We began with an 89-residue minibinder that had no clear place to sit: the modelling could not settle on a pose for it. Its target was bL17, a protein of the large subunit of the bacterial ribosome.

The starting design: EELEELKEILKDFKEAEIEFDDDDTAIIIALSYGGKMLVFLWLNKKTQQLLIASAPGGASIPFEKENYEEIKEIIREQFDKNKKILENQ

The target: MRHRVKMRKLKRPTPHRLALLRQLACDLILSGKIETTTAKAKELRRFVEKLITKAKEFDPNNTKSPQSINSARYIFSFLQNKKAVKKLLEEITPKFKDRPGGYIRIIKLYQRAGDSAQKSIITFVN

Backbone model:
Amino acid sequence: MRHRVKMRKLKRPTPHRLALLRQLACDLILSGKIETTTAKAKELRRFVEKLITKAKEFDPNNTKSPQSINSARYIFSFLQNKKAVKKLLEEITPKFKDRPGGYIRIIKLYQRAGDSAQKSIITFVN
Amino acid sequence: EELEELKEILKDFKEAEIEFDDDDTAIIIALSYGGKMLVFLWLNKKTQQLLIASAPGGASIPFEKENYEEIKEIIREQFDKNKKILENQ
Repeated sequence: MRHRVKMRKLKRPTPHRLALLRQLACDLILSGKIETTTAKAKELRRFVEKLITKAKEFDPNNTKSPQSINSARYIFSFLQNKKAVKKLLEEITPKFKDRPGGYIRIIKLYQRAGDSAQKSIITFVN
Repeated sequence: EELEELKEILKDFKEAEIEFDDDDTAIIIALSYGGKMLVFLWLNKKTQQLLIASAPGGASIPFEKENYEEIKEIIREQFDKNKKILENQ
């Protein structure tokens, strides 16, 4: 049974890919939706859903808690954008408080030509 | 007493950018620390908590609303001092 190949696909992205994902994540959070290739949208969904799951651990009524501090640390270390962190914690994540997952929707765009990468809109559910 | 704790926490952190929102909900300060870690400060007037989140740790420090402007000045002053120290290294 060969688990090594699939576990390598779950490894952290390279620095250049991480910088791309950071920018896309900030754009998505700040604008509410973005258009990108379907491959990038699927990769981005994984990271942003993890950010939302972490953000749900942030308790604005108990910011001293280890969970709140760790959540803020994790989110800021990834996004490195103070406006995106604030919007994620104050506006986006509260809408998903009662939802256990599936925070991101990917909508494939119709592509008539055939010679360009498949495009999608990535946005938050609702 | 809490102001002295704040100065001690901020002593070694490098300013990257300080921006205070003018509403009561949040203030976000993005900082750069020696290129090895980042510090997130959230001086939240509504919750009356200063959240400090960095790679080595974090804190949440309560403050009274009447001290809000003084705390902003302390933060700016400390980071100006830190910035000058780092530029001379």

Every structure and outcome here was computed, and none was measured. Each trial made substitutions in the best binder so far, which I'll call the incumbent.

## Trial 1

We opened with Ile28→Tyr + Leu38→Phe + Ser60→Asp, on strands 2, 3 and 5, where there were no reliable contacts to describe. With these substitutions, predicted binding weakened. The added aromatic rings and negative charge left the pose unresolved, so contacts could not explain the decline.

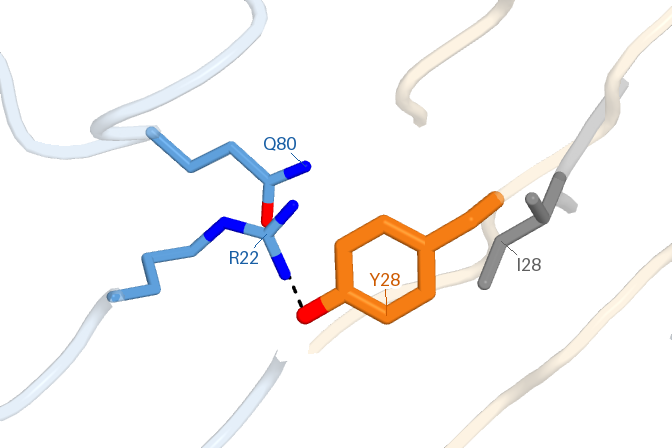
Ile28→Tyr near target Arg22 and Gln80, with the old side chain gray, the new one orange and target residues blue. Dashes in these pictures mark polar contacts in a single prediction; the text counts only contacts that most of the models share.

## Trial 2

Next came Leu51→Asn + Ala53→Lys + Ala59→Ser, making strands 4 and 5 of the unplaced starting design more polar. This variant's predicted engagement with the target faded. It found no definite pose either, and the starting design stayed.

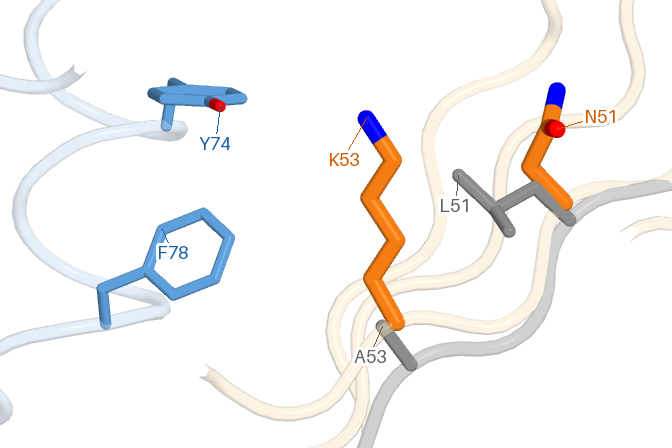
Ala53→Lys and Leu51→Asn, with target Tyr74 and Phe78.

## Trial 3

Ala26→Thr + Trp42→Tyr + Gly57→Arg changed strand 2, strand 3 and a loop, again at residues without known partners. The computed verdict was strongly stabilizing for binding, and this became the incumbent.

Now we had a pose. Thr26 hydrogen-bonded to target Glu90, Tyr42 lay against target Phe58, Pro60 and Thr63, and Arg57 only grazed target Arg73. Threonine offers a hydroxyl that alanine lacks, and tyrosine may have fitted where tryptophan was too bulky, but no single substitution could be credited.

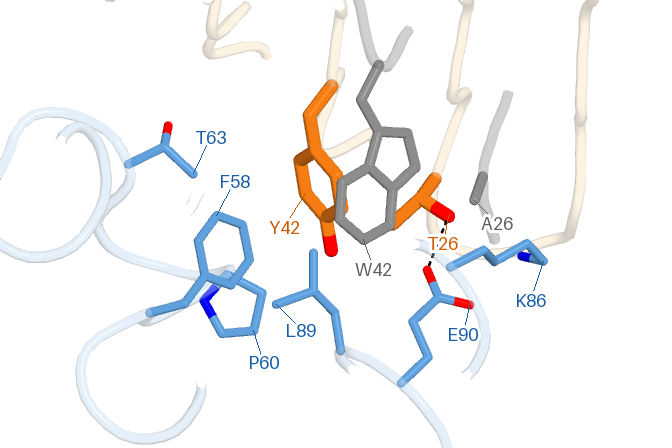
Trp42→Tyr and Ala26→Thr, with target Phe58, Pro60, Thr63 and Glu90.

## Trial 4

Then we had Met37→Gln + Ala53→Thr + Ser60→Asp. Met37, on strand 3, had rested on target Phe76 and Gln80, and Ala53 on target Arg73. Ser60 had hydrogen-bonded to the backbone of target Thr63. Once these substitutions were introduced, the modelled interaction weakened sharply, and the pose became uncertain. Losing the serine hydroxyl was one plausible cause.

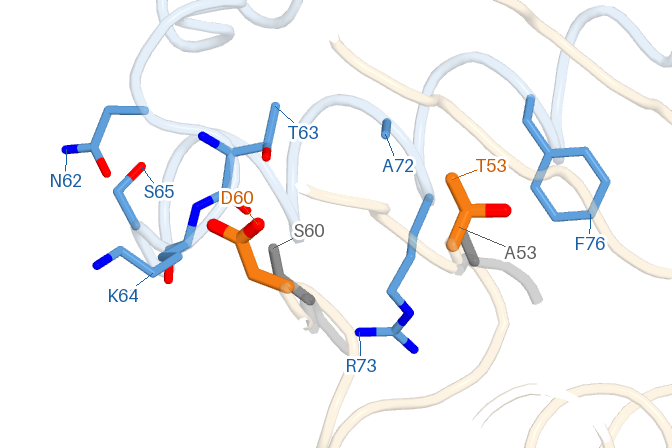
Ser60→Asp and Ala53→Thr, with target Thr63, Lys64, Ala72 and Arg73.

## Trial 5

Here we examined Ile28→Trp + Ala30→Trp + Ala59→Val. On strand 2, Ile28 had touched target Lys82 and Lys86, and Ala30 the same Lys82, while Ala59 had brushed target Ile69. Predicted binding was greatly diminished.

The tryptophans did find partners: Trp28 met target Lys86, Leu89 and Glu90, and Trp30 met target Lys82 and Val85. But binder Asp23 lost its salt bridge to target Lys86, and binder Thr26 its hydrogen bond to target Glu90. The added bulk may have displaced better interactions than it supplied.

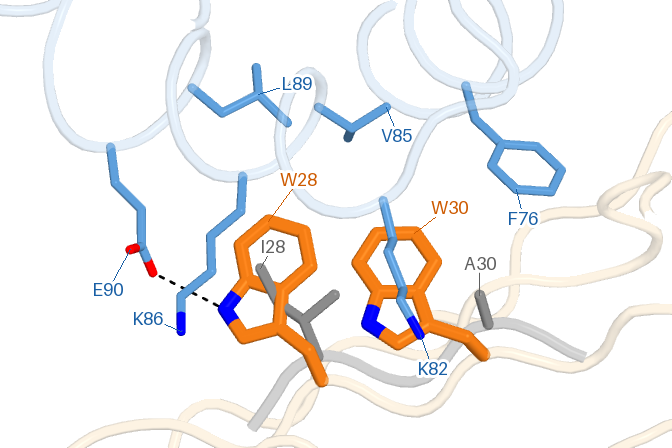
Ile28→Trp and Ala30→Trp, with target Lys82, Val85, Lys86, Leu89 and Glu90.

## Trial 6

Ile28→Gln + Lys36→Ser + Met37→Gln replaced the isoleucine beside the target's lysines and two strand 3 residues that had leaned on target Gln80. In the prediction, this looked like a far worse binder than the incumbent. It had no dependable pose, perhaps because all three substitutions reduced nonpolar surface.

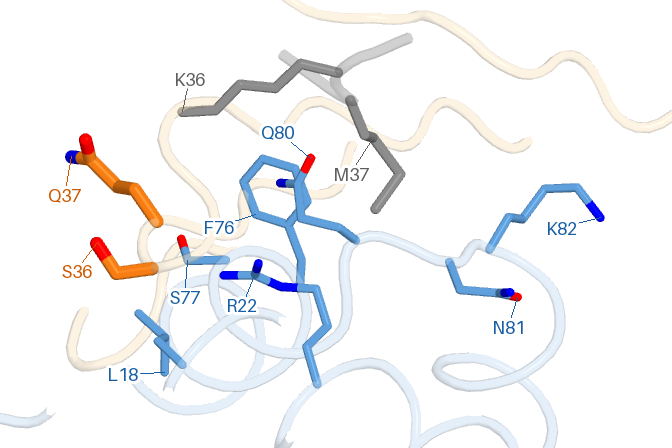
Met37→Gln and Lys36→Ser, with target Phe76, Gln80 and Lys82.

## Trial 7

In Gly34→Lys + Met37→Glu + Leu50→Ile, only the methionine had held steady contacts, with target Phe76 and Gln80. Gly34 sat in a loop and Leu50 on strand 4. With these substitutions, predicted binding improved, and all three were carried forward.

Glu37 kept both partners, reached target Asn81 and Lys82, and hydrogen-bonded to that lysine's backbone. Lys34 and Ile50 made no lasting contact. Elsewhere, packing grew while some hydrogen bonds disappeared. A carboxylate is a good acceptor for a backbone amide, so Glu37 was a plausible contributor, though never tested alone.

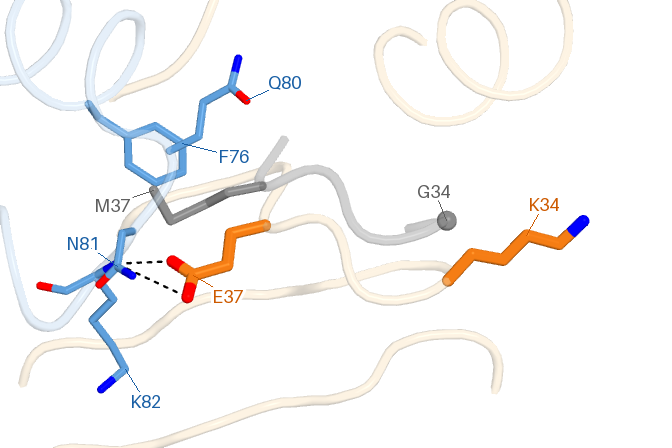
Met37→Glu and Gly34→Lys, with target Phe76, Gln80, Asn81 and Lys82.

## Trial 8

Glu19→Trp altered a strand 1 residue that had only skimmed target Lys82 and Lys83. The variant's computed engagement fell away steeply, leaving no settled pose. An acid can attract lysines without much direct contact, so either the lost charge or the bulky ring could have been responsible.

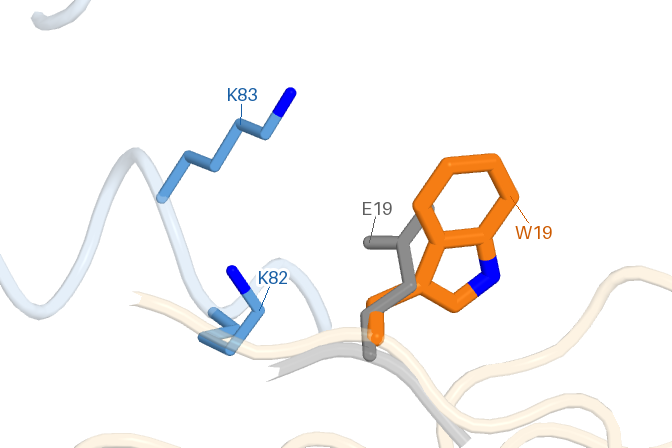
Glu19→Trp, with target Lys82 and Lys83.

## Trial 9

The next set was Thr47→Leu + Leu51→Ser + Gly58→Trp. Leu51 had nestled against target Ile69 and Ala72. In the binder's loops, Thr47 had touched target Asn61, and Gly58 had grazed target Ile69 and Arg73. The predicted verdict was strongly destabilizing, with no clear pose. Serine may have given up hydrophobic packing, and tryptophan may have strained the loop.

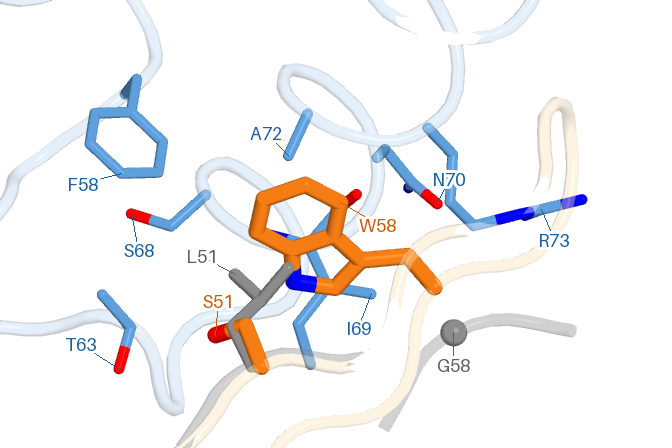
Gly58→Trp and Leu51→Ser, with target Ile69, Ala72 and Arg73.

## Trial 10

Glu19→Leu + Leu51→Phe + Pro56→Phe revisited the acid near the target's lysines and the leucine on target Ile69. Pro56, in a loop, had made a backbone hydrogen bond to target Arg73. Once these were in, the modelled interaction weakened greatly and could not be placed with confidence. Lost charge, crowding and a reshaped loop were all possible reasons.

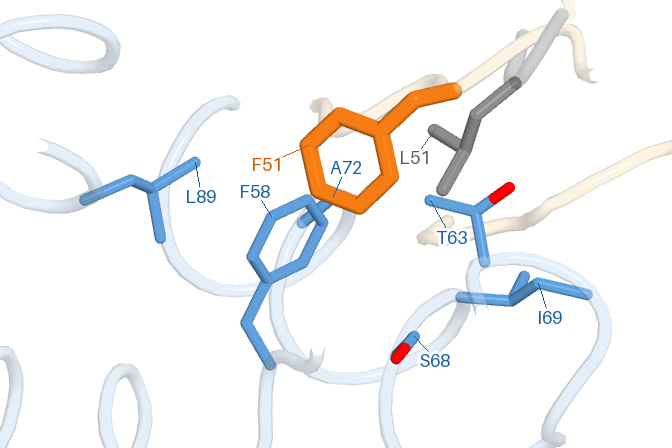
Leu51→Phe, with target Phe58, Ile69 and Ala72.

## Trial 11

Here we examined Ser60→Ala alone. The serine had hydrogen-bonded to both the backbone and side chain of target Thr63, and touched target Lys64 and Ile69. Predicted binding was severely diminished, and no firm pose remained. Alanine is simply serine without its hydroxyl, which suggested that those hydrogen bonds anchored strand 5.

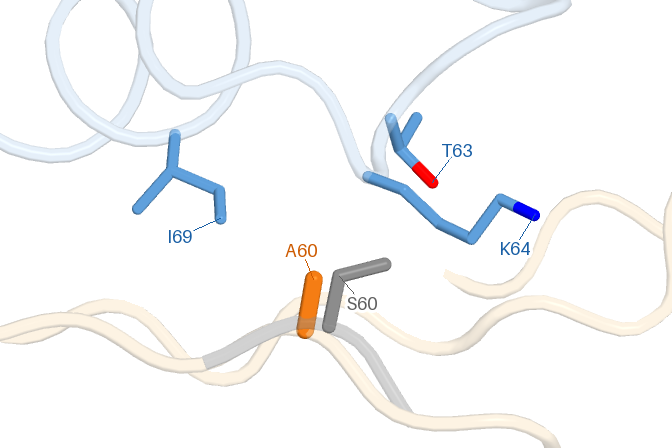
Ser60→Ala, with target Thr63, Lys64 and Ile69.

## Trial 12

We moved to Ile28→Glu + Asn44→Ile + Ala59→Leu. Ile28 had lain along target Lys82 and Lys86, Asn44 on strand 3 had hydrogen-bonded to the backbone of target Pro60, and Ala59 had hardly reached target Ile69. As modelled, this looked much worse than the incumbent and lacked a reliable pose. An acid near lysines sounds attractive, but lost packing or the missing asparagine amide may have mattered more.

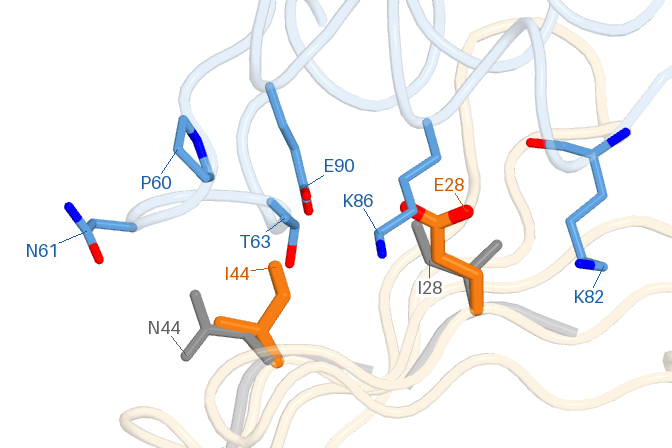
Ile28→Glu and Asn44→Ile, with target Pro60, Lys82 and Lys86.

## Trial 13

Leu51→Val + Ser54→Arg + Ala59→Ile shortened the leucine facing target Ile69 and Ala72, and enlarged two residues that had lightly touched target Arg73 and Ile69, respectively. With these, predicted binding weakened markedly, and the pose was undetermined. Valine may have fallen short, and the new loop arginine may have repelled the target's.

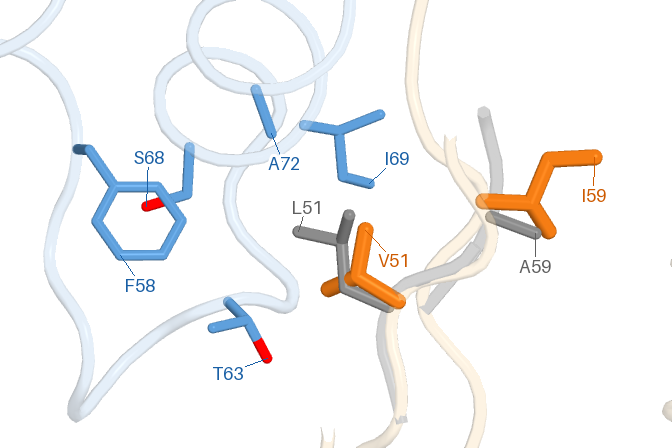
Leu51→Val and Ala59→Ile, with target Phe58, Ile69 and Ala72.

## Trial 14

In Ile29→Pro + Asn44→Asp + Leu51→Ile, the old residues had respectively brushed target Lys82, hydrogen-bonded to target Pro60, and covered target Ile69 and Ala72. The variant's expected engagement dropped heavily, with no convincing pose. Proline may have disrupted strand 2, and aspartate cannot donate a side-chain hydrogen bond as asparagine can.

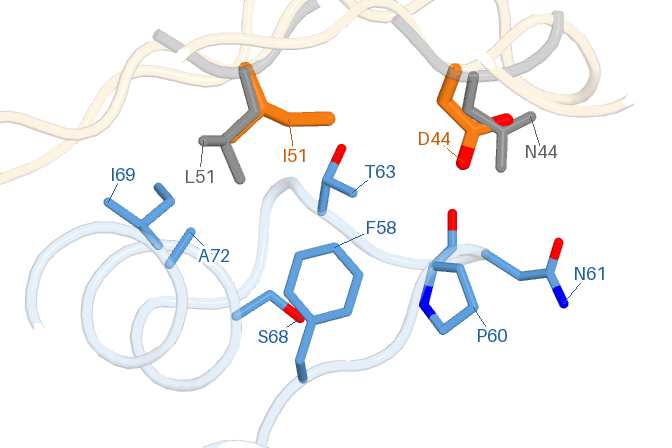
Leu51→Ile and Asn44→Asp, with target Phe58, Pro60, Ile69 and Ala72.

## Trial 15

Asp22→Glu lengthened a strand 1 residue that had no regular partner on the target. The computed verdict was stabilizing for binding, and the variant became the incumbent.

Glu22 made no steady contact either. However, binder Asp21 gained salt bridges to target Lys82 and Lys83, and binder Thr26 settled against target Lys86. The effect seemed indirect, perhaps because glutamate suits a strand better than aspartate does.

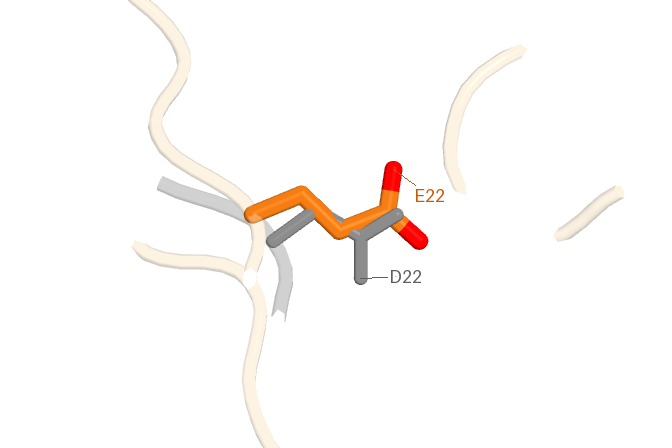
Asp22→Glu, with no target residue close enough to draw.

## Trial 16

Then came Glu19→Gly + Leu38→Phe + Ala53→Leu. Glu19 by now formed a salt bridge with target Lys82, Leu38 just reached target Phe76, and Ala53 sat against target Ala72. Once these were introduced, the predicted interaction weakened greatly.

Leu53 spread across target Ala72, Arg73 and Phe76, Phe38 remained marginal, and Gly19 scarcely met the target's lysine. The lost salt bridge, or a loosened strand 1, may have outweighed the extra packing.

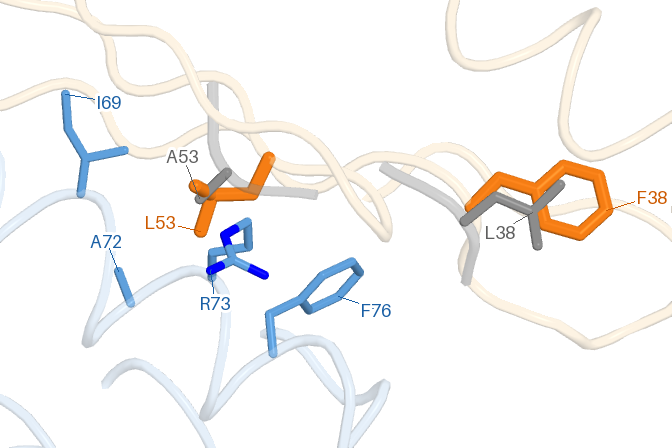
Ala53→Leu and Leu38→Phe, with target Ala72, Arg73 and Phe76.

## What the predictions favored

The best design was that of trial 15, carrying Asp22→Glu + Ala26→Thr + Gly34→Lys + Met37→Glu + Trp42→Tyr + Leu50→Ile + Gly57→Arg. It had a confidently modelled interface and was predicted to bind far better than the start.

Its sequence: EELEELKEILKDFKEAEIEFDEDDTTIIIALSYKGKELVFLYLNKKTQQILIASAPRGASIPFEKENYEEIKEIIREQFDKNKKILENQ

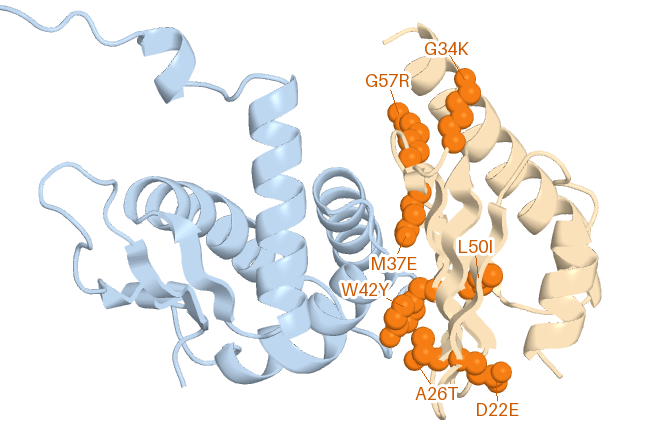
The final complex, with the target pale blue, the binder pale orange and side chains that differ from the start as orange spheres.

So what did this target want? Along its lysine-rich helix, the predictions favored acids at binder positions 19, 21 and 23, facing target Lys82, Lys83 and Lys86. Beside them, nonpolar Ile28 and Ala30 supplied packing, while the hydroxyls of binder Thr26 and Tyr42 met target Glu90.

They favored aromatic and aliphatic side chains over the target's hydrophobic residues: binder Phe40 on target Phe76 and Val85, Tyr42 on target Phe58, Leu51 on target Phe58 and Ile69, and little Ala53 on target Ala72. They also favored hydrogen bonds to the target's backbone from binder Glu37, Asn44 and Ser60, with the clearest evidence for the serine.

Above all, they argued against removing the hydroxyl at binder position 60 or the acid at 19. Every replacement of binder Ile28 or Leu51 also lost, though always alongside other substitutions. And they gave little reason to add bulk for its own sake, since larger side chains could touch more of the target in a design predicted to bind far worse.